Minibinder design against a DUF4318 domain-containing protein

A tyrosine in a target loop, met by both a helix and a strand of the starting binder, is the landmark of this site. The target is a DUF4318 domain-containing protein from the Terrabacteria group, and the binder is an 89-residue minibinder.

Target sequence: MTEPTYILIRESSNESGYTAHPFPTETSAYAAMDCMVESDTAAIETTYHLSPRVEQVSSYKTQLIFDTIIAESDMTVKITYSVYAIEK

Starting binder: SLIERFIEAFRRLRRLYRRLEEEGEFYDEELLEEYFEVREEVEELVEEIEEDEELSDYFRVYRLEQGGGVVVIGEDVSYVIDPHRDIFQ

In silico complex, binder last:
């Protein structure tokens, strides 16, 4: 069994809680981040009929950002993906 | 219960973090102090979860190499205490 060394965190401003995904390597964590960004982008385009902005906030953090109307209110949704090294 | 106290404290921590994020360069010192007081409470509750024989089987805790960060993986949702560098960016 491989002990994880990196963890990918996904958080959406319009959802409660986070999802956390441990990985055995830095490369696998960032590959998963790229896959999630692509998957979430496609889901947003299907659901809201718009293209989100993709911003690399830092070397370890990416955001998807879009504006929409939820429950008759204007809302900015941010989905943040962060890769962190696990302490050992 | 321990889990209910943890979830409530975490929700308070998250609200404070989002307010700090909105303020950007001009931190309200009282807001920052309140954030760290609640953060300490959440960290203590995480330690209690880790020490609980039954709960520690259902929650996995990872501490991040970046200073101060903690991730708690539950069954359905995870919880994150942000590293200090994400707060002071």
């Amino acid at each position: 069994m491989t002990e994880p060394t990196y963890i990918l965190i996904r958080e959406s401003s319009n959802e409660s809680g986070y999802t956390a995904h441990p990985f055995p390597t830095e490369t696998s964590a960032y590959a998963a981040m790229d896959c999630m960004v692509e998957s979430d982008t496609a889901a947003i385009e299907t659901t809201y009929h718009l293209s989100p902005r993709v911003e690399q906030v830092s070397s370890y953090k990416t955001q998807l950002i879009f504006d929409t109307i939820i429950a008759e209110s204007d809302m900015t949704v941010k989905i943040t993906y962060s890769v962190y090294a696990i302490e050992k | 219960s321990l889990i209910e106290r943890f979830i409530e404290a975490f929700r308070r921590l998250r609200r404070l973090y989002r307010r700090l994020e909105e303020e950007g360069e001009f931190y309200d010192e009282e807001l920052l102090e309140e954030y760290f007081e609640v953060r300490e409470e959440v960290e203590e509750l995480v330690e209690e979860i880790e020490e609980d024989e039954e709960l520690s089987d259902y929650f996995r805790v990872y501490r991040l190499e970046q200073g101060g960060g903690v991730v708690v993986i539950g069954e359905d949702v995870s919880y994150v205490i942000d590293p200090h560098r994400d707060i002071f960016q």

All structures and binding effects here are predicted, not measured. Each mutant is made from, and compared with, the working design, meaning the best binder so far. Replacements are always in the binder.

Mutant 1. Val77→Glu changes a loop residue with no steady target contact. The predicted effect is positive, and Glu77 is carried forward. The glutamate has no steady partner either, so contacts do not explain the gain; a charged side chain may simply suit this loop better.

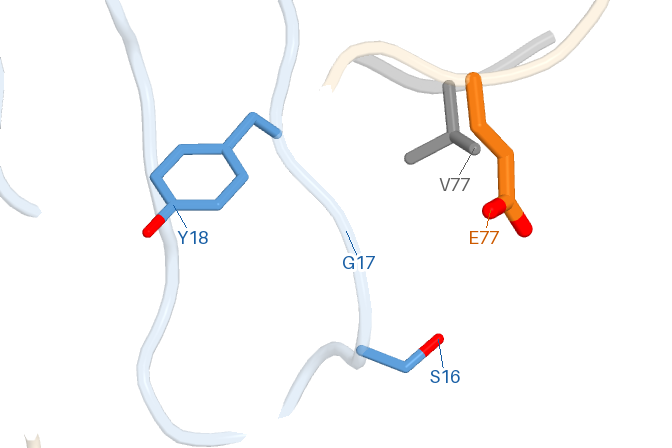
Val77→Glu near target Ser16, Gly17 and Tyr18, with the old side chain gray, the new one orange and target residues blue. In every panel, a dashed line is a polar contact in that particular model; the description keeps to bonds found in a majority of the models.

Mutant 2. Ile73→Gln replaces a residue in the second strand that rests against target Ala20 and Pro22. The mutant ranks lower and is dropped. Glutamine hydrogen-bonds to the backbone of target Ala20 but loses the packing, which suggests that this nonpolar patch prefers hydrophobic cover.

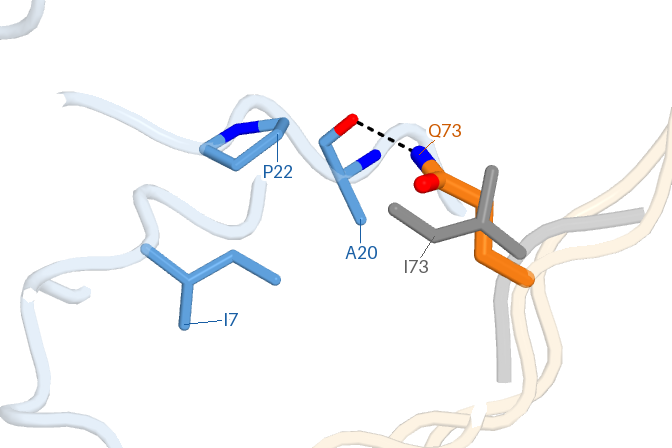
Ile73→Gln with target Ile7, Ala20 and Pro22.

Mutant 3. Arg63→Pro/Pro83→Gly alters a first-strand residue whose backbone pairs with target Glu87, and a loop proline lying against target Tyr84. It is predicted to bind far worse. Pro63 keeps a backbone hydrogen bond to target Glu87, while Gly83 loses the tyrosine contact. Proline may strain the strand and glycine may loosen the loop, but their effects cannot be separated.

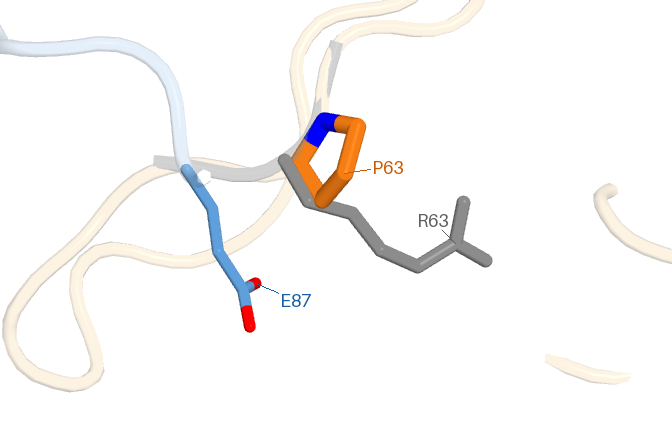
Arg63→Pro beside target Glu87.

Mutant 4. Glu22→Asn changes a first-helix residue that has no lasting contact with the target. The ranking is essentially unchanged, and the working design keeps Glu22. Asparagine also stays clear of the target, so this charge seems unimportant.

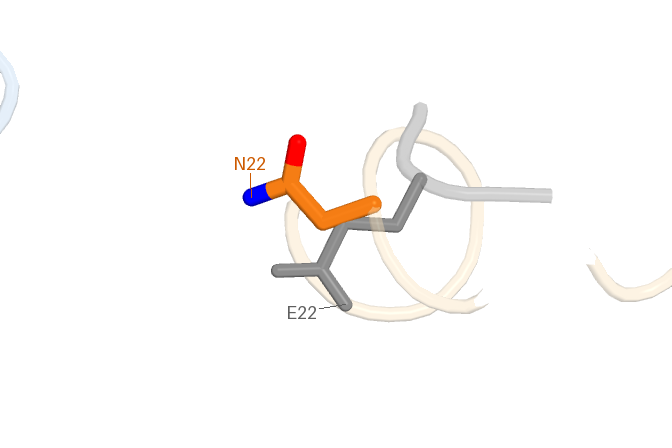
Glu22→Asn, with no target residue near enough to draw.

Mutant 5. Leu64→Thr/Glu65→Gln/Pro83→Arg involves loop residues: Leu64 and Pro83 touch target Tyr84, and Glu65 pairs its backbone with target Ala85. The predicted effect is negative. Thr64 and Gln65 preserve their contacts, but Arg83 finds no steady partner, and binder Arg85 and Asp86 lose contacts with target Tyr60. Poorer nonpolar cover of target Tyr84 is a plausible cause, though no replacement is isolated.

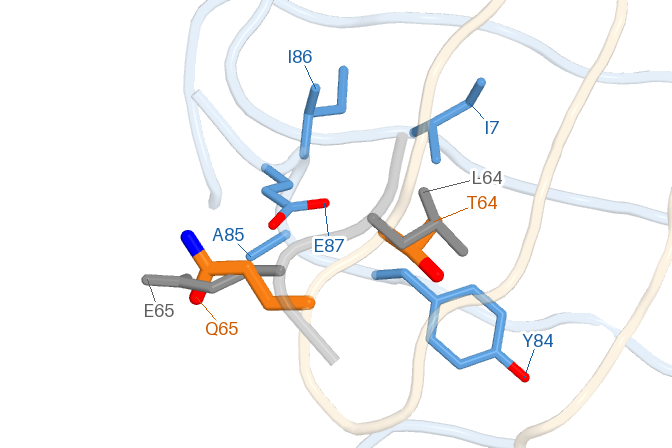
Leu64→Thr/Glu65→Gln with target Tyr84, Ala85, Ile86 and Glu87.

Mutant 6. Arg63→Tyr/Ile73→Asp replaces the backbone partner of target Glu87 and the side chain covering target Ala20 and Pro22. This mutant ranks far worse. The binder shifts on the target, and neither new residue makes a steady contact. A charge is probably costly on that nonpolar patch, although Tyr63 may contribute.

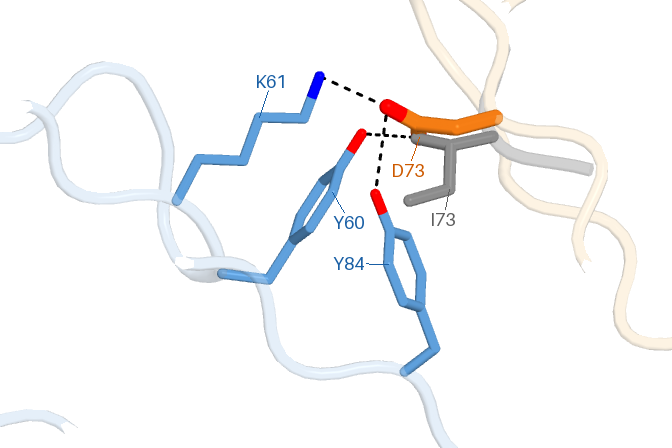
Ile73→Asp, with the old binder laid onto the new pose, near target Tyr60, Lys61 and Tyr84.

Mutant 7. Ser78→Ala removes the hydroxyl from a third-strand residue touching target Tyr18. Predicted binding stays about level, so Ser78 remains. Alanine contacts target Tyr18 and Ala20, suggesting that the hydroxyl is dispensable.

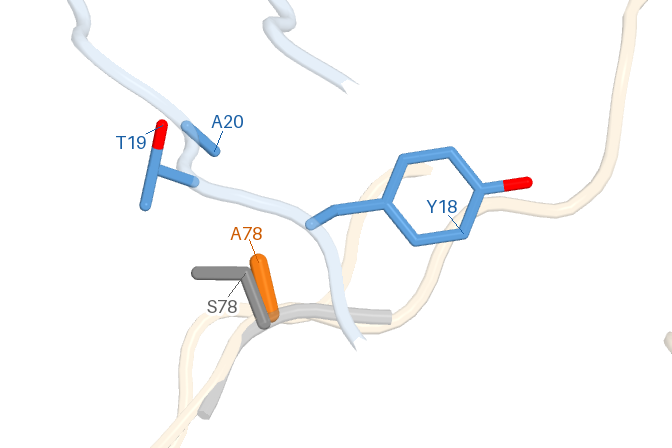
Ser78→Ala with target Tyr18, Thr19 and Ala20.

Mutant 8. Asp76→Gly/Asp82→Gln/Arg85→Glu acts on loops, where Asp76 has no steady partner, Asp82 grazes target Tyr18, and Arg85 lies against target Tyr60 and hydrogen-bonds to it. The mutant ranks higher and becomes the working design. Gln82 hydrogen-bonds to target Tyr18, Glu85 only brushes target Tyr60, and Gly76 stays uninvolved. Binder Arg14 trades its hydrogen bond to target Tyr18 for bonds to the backbone of target Glu15 and Ser16. This rearranged network may outweigh the losses, but the credit belongs to the set.

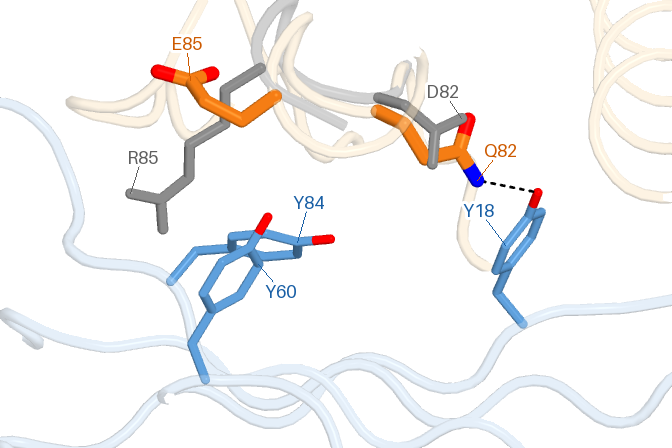
Asp82→Gln/Arg85→Glu with target Tyr18, Tyr60 and Tyr84.

Mutant 9. Ser78→Gly/Gln82→Arg changes the serine now resting on target Tyr18 and Thr19, and the glutamine bonded to that tyrosine. The result ranks worse. Gly78 hardly reaches the target. Arg82 forms a salt bridge with target Glu11 and hydrogen bonds with target Ser82 and Tyr84, but sits close to target Lys61. Charge repulsion, a more flexible strand or both may outweigh the new bonds.

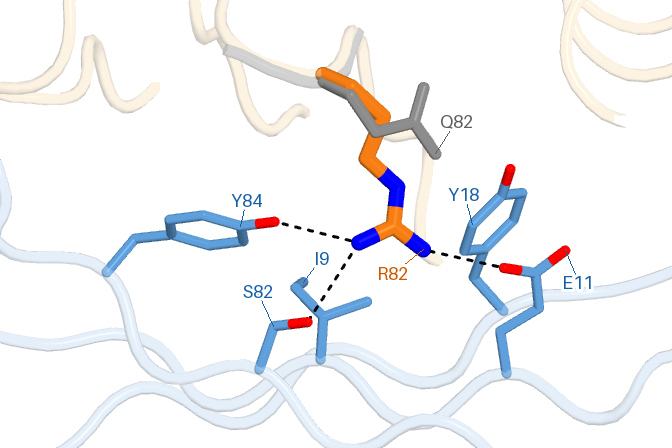
Gln82→Arg with target Glu11, Tyr18, Ser82 and Tyr84.

Mutant 10. Ile73→Phe/Glu77→Ile replaces the isoleucine over target Ala20 and Pro22, and a glutamate that now skims target Ser16 and Gly17. The predicted effect is strongly negative. Phe73 touches the same patch, Ile77 has no steady contact, and binder Phe10 and Arg14 lose contacts with the target loop bearing Tyr18. The ring may be too bulky, and a nonpolar residue at position 77 may undo the gain of mutant 1.

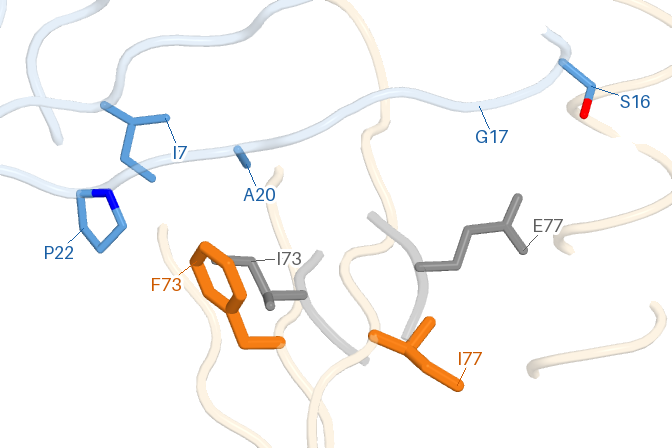
Ile73→Phe/Glu77→Ile with target Ser16, Gly17, Ala20 and Pro22.

Mutant 11. Glu65→Phe/Val80→Tyr alters the loop residue against target Ala85 and Glu87, and a third-strand valine against target Ile9 and Tyr18. It ranks far lower. Phe65 keeps its backbone bond to target Ala85 but leaves Glu87. Tyr80 adds packing and a hydrogen bond to target Tyr84, while binder Arg14, Arg18 and Tyr62 all lose contacts. The larger residue at position 80 may wedge the surfaces apart, though Phe65 could share the blame.

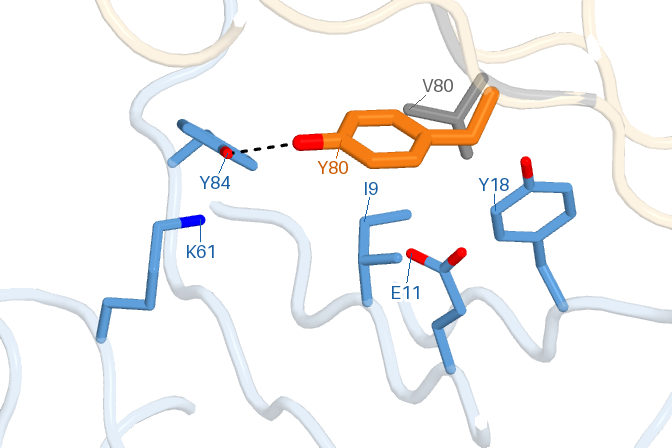
Val80→Tyr with target Ile9, Tyr18 and Tyr84.

Mutant 12. Phe10→Ala/Glu65→Lys removes a first-helix ring touching target Tyr18 and reverses the charge beside target Ala85 and Glu87. The mutant is predicted to bind better, and both replacements join the working design. Lys65 keeps the backbone pairing and also reaches target Ile86. Ala10 has no steady contact, but binder Arg14 gains contacts with target Glu11 and Ser12 as binder Arg18 loses bonds to the target backbone. Lysine may suit the acidic target Glu87, and alanine may give Arg14 room; neither is tested alone.

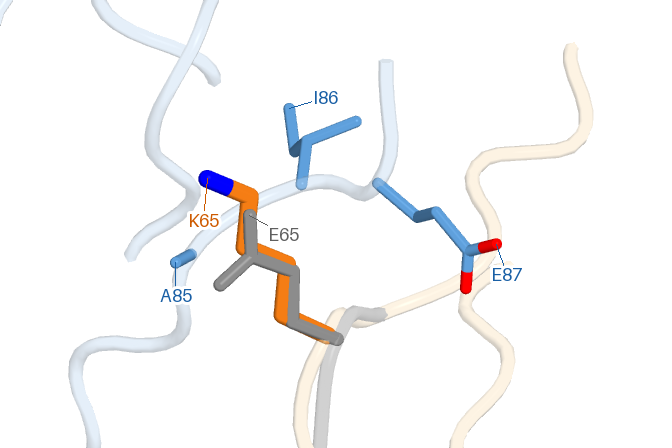
Glu65→Lys with target Ala85, Ile86 and Glu87.

Mutant 13. Arg14→Lys/Val80→Tyr changes the first-helix arginine that bridges to target Glu11 and bonds to the backbone of target Ser12, Glu15 and Ser16, along with the valine on target Ile9 and Tyr18. It is predicted to bind much worse. Lys14 keeps the salt bridge but exchanges target Ser12 for Gly17 as a bonding partner. Tyr80 again reaches target Tyr84, while binder Ser78 and Asp86 lose packing. Crowding by Tyr80 would fit mutant 11 too, although losing arginine's branched head group may also matter.

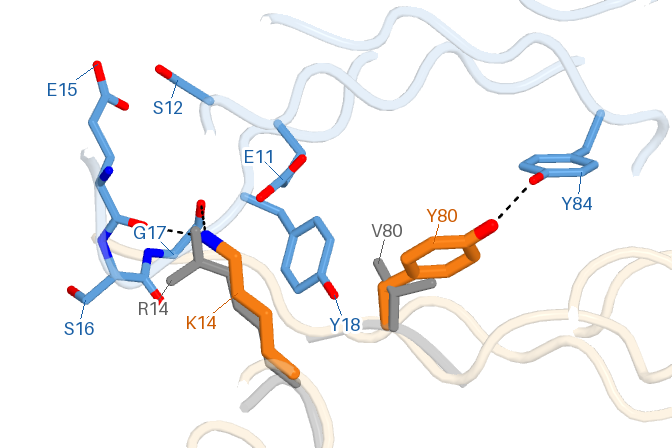
Arg14→Lys/Val80→Tyr with target Glu11, Ser12, Glu15 to Tyr18, and Tyr84.

Mutant 14. Glu47→Asp/Gln66→Arg involves a second-helix residue with no steady contact and a loop residue lightly touching target Tyr60 and Val83 to Ala85. The predicted effect is neutral, and neither is kept. The new residues form no lasting contacts, consistent with peripheral roles.

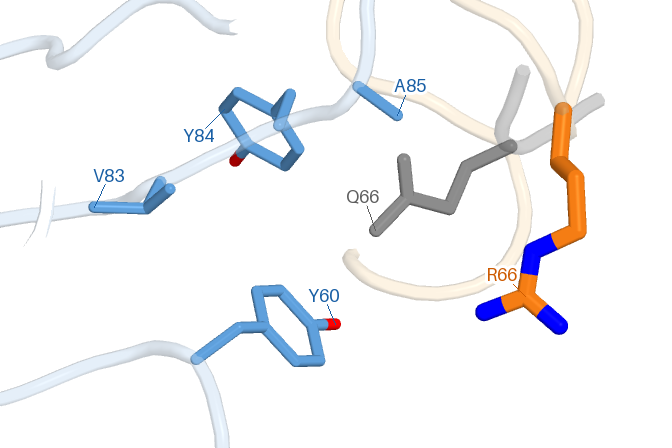
Gln66→Arg near target Tyr60, Val83, Tyr84 and Ala85.

Mutant 15. Ile3→Leu/Arg60→Thr/Gln66→Arg combines the same loop replacement with changes to first-helix and first-strand residues lacking steady target contacts. It ranks about the same, and the working design stands. Leu3 and Thr60 remain uninvolved, while Arg66 now leans on target Tyr60 without evident benefit.

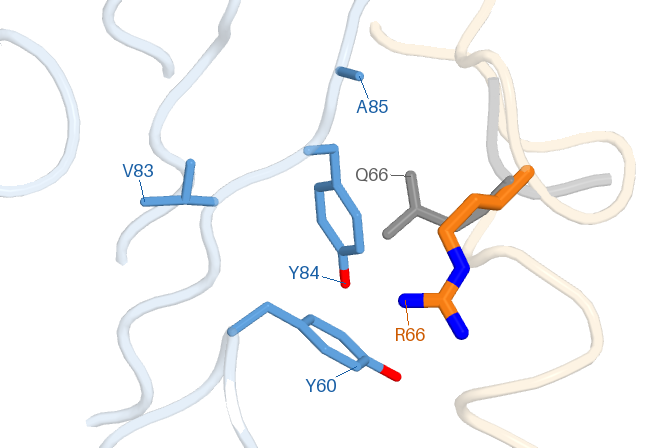
Gln66→Arg in mutant 15, with target Tyr60, Val83, Tyr84 and Ala85.

Mutant 16. Gly76→Asn adds a side chain at a loop position without a steady target partner. Predicted binding hardly changes, and Gly76 stays. Asparagine finds no partner either, so glycine does not appear essential here.

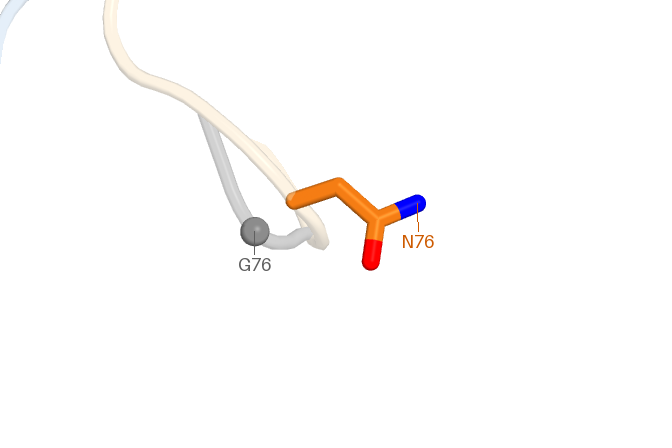
Gly76→Asn, with no target residue close enough to show.

The best design overall is mutant 12, which ranks far higher than the start and has a confidently predicted interface. It carries Phe10→Ala/Glu65→Lys/Asp76→Gly/Val77→Glu/Asp82→Gln/Arg85→Glu.

Final binder: SLIERFIEAARRLRRLYRRLEEEGEFYDEELLEEYFEVREEVEELVEEIEEDEELSDYFRVYRLKQGGGVVVIGEGESYVIQPHEDIFQ

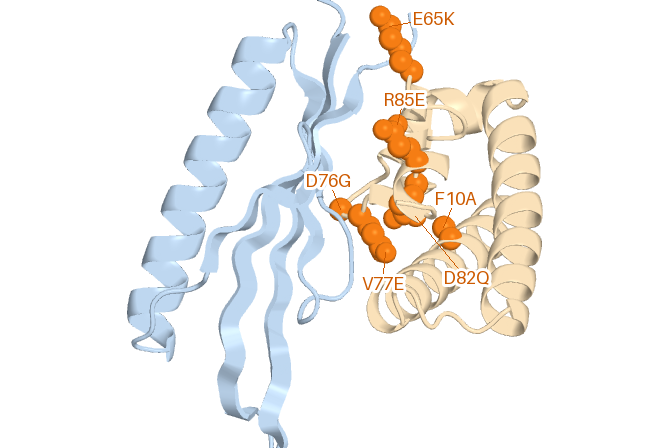
The final complex, with the target pale blue, the binder pale orange and side chains that differ from the start as orange spheres.

The predictions favor a closely fitted nonpolar center, with binder Tyr62, Val71, Ile73 and Val80 covering target Ile7, Ile9, Tyr18, Ala20 and Pro22, and a small serine or alanine at binder position 78. Binder Leu64 and Pro83 lie against target Tyr84, while the backbones of binder Arg63 and Lys65 pair with target Glu87 and Ala85.

Around this center, the favored design places binder Arg14 and Arg18 at target Glu11, neutral binder Gln82 at target Tyr18, and acidic binder Asp86 at target Tyr60, Lys61 and Tyr84. Glutamate is preferred to valine at binder position 77. The predictions argue against a polar residue at binder position 73 and, from combined replacements only, against aromatic bulk at 73 or 80, losing Pro83, and pairing Gly78 with Arg82. Extra hydrogen bonds do not appear to compensate for a poorer fit.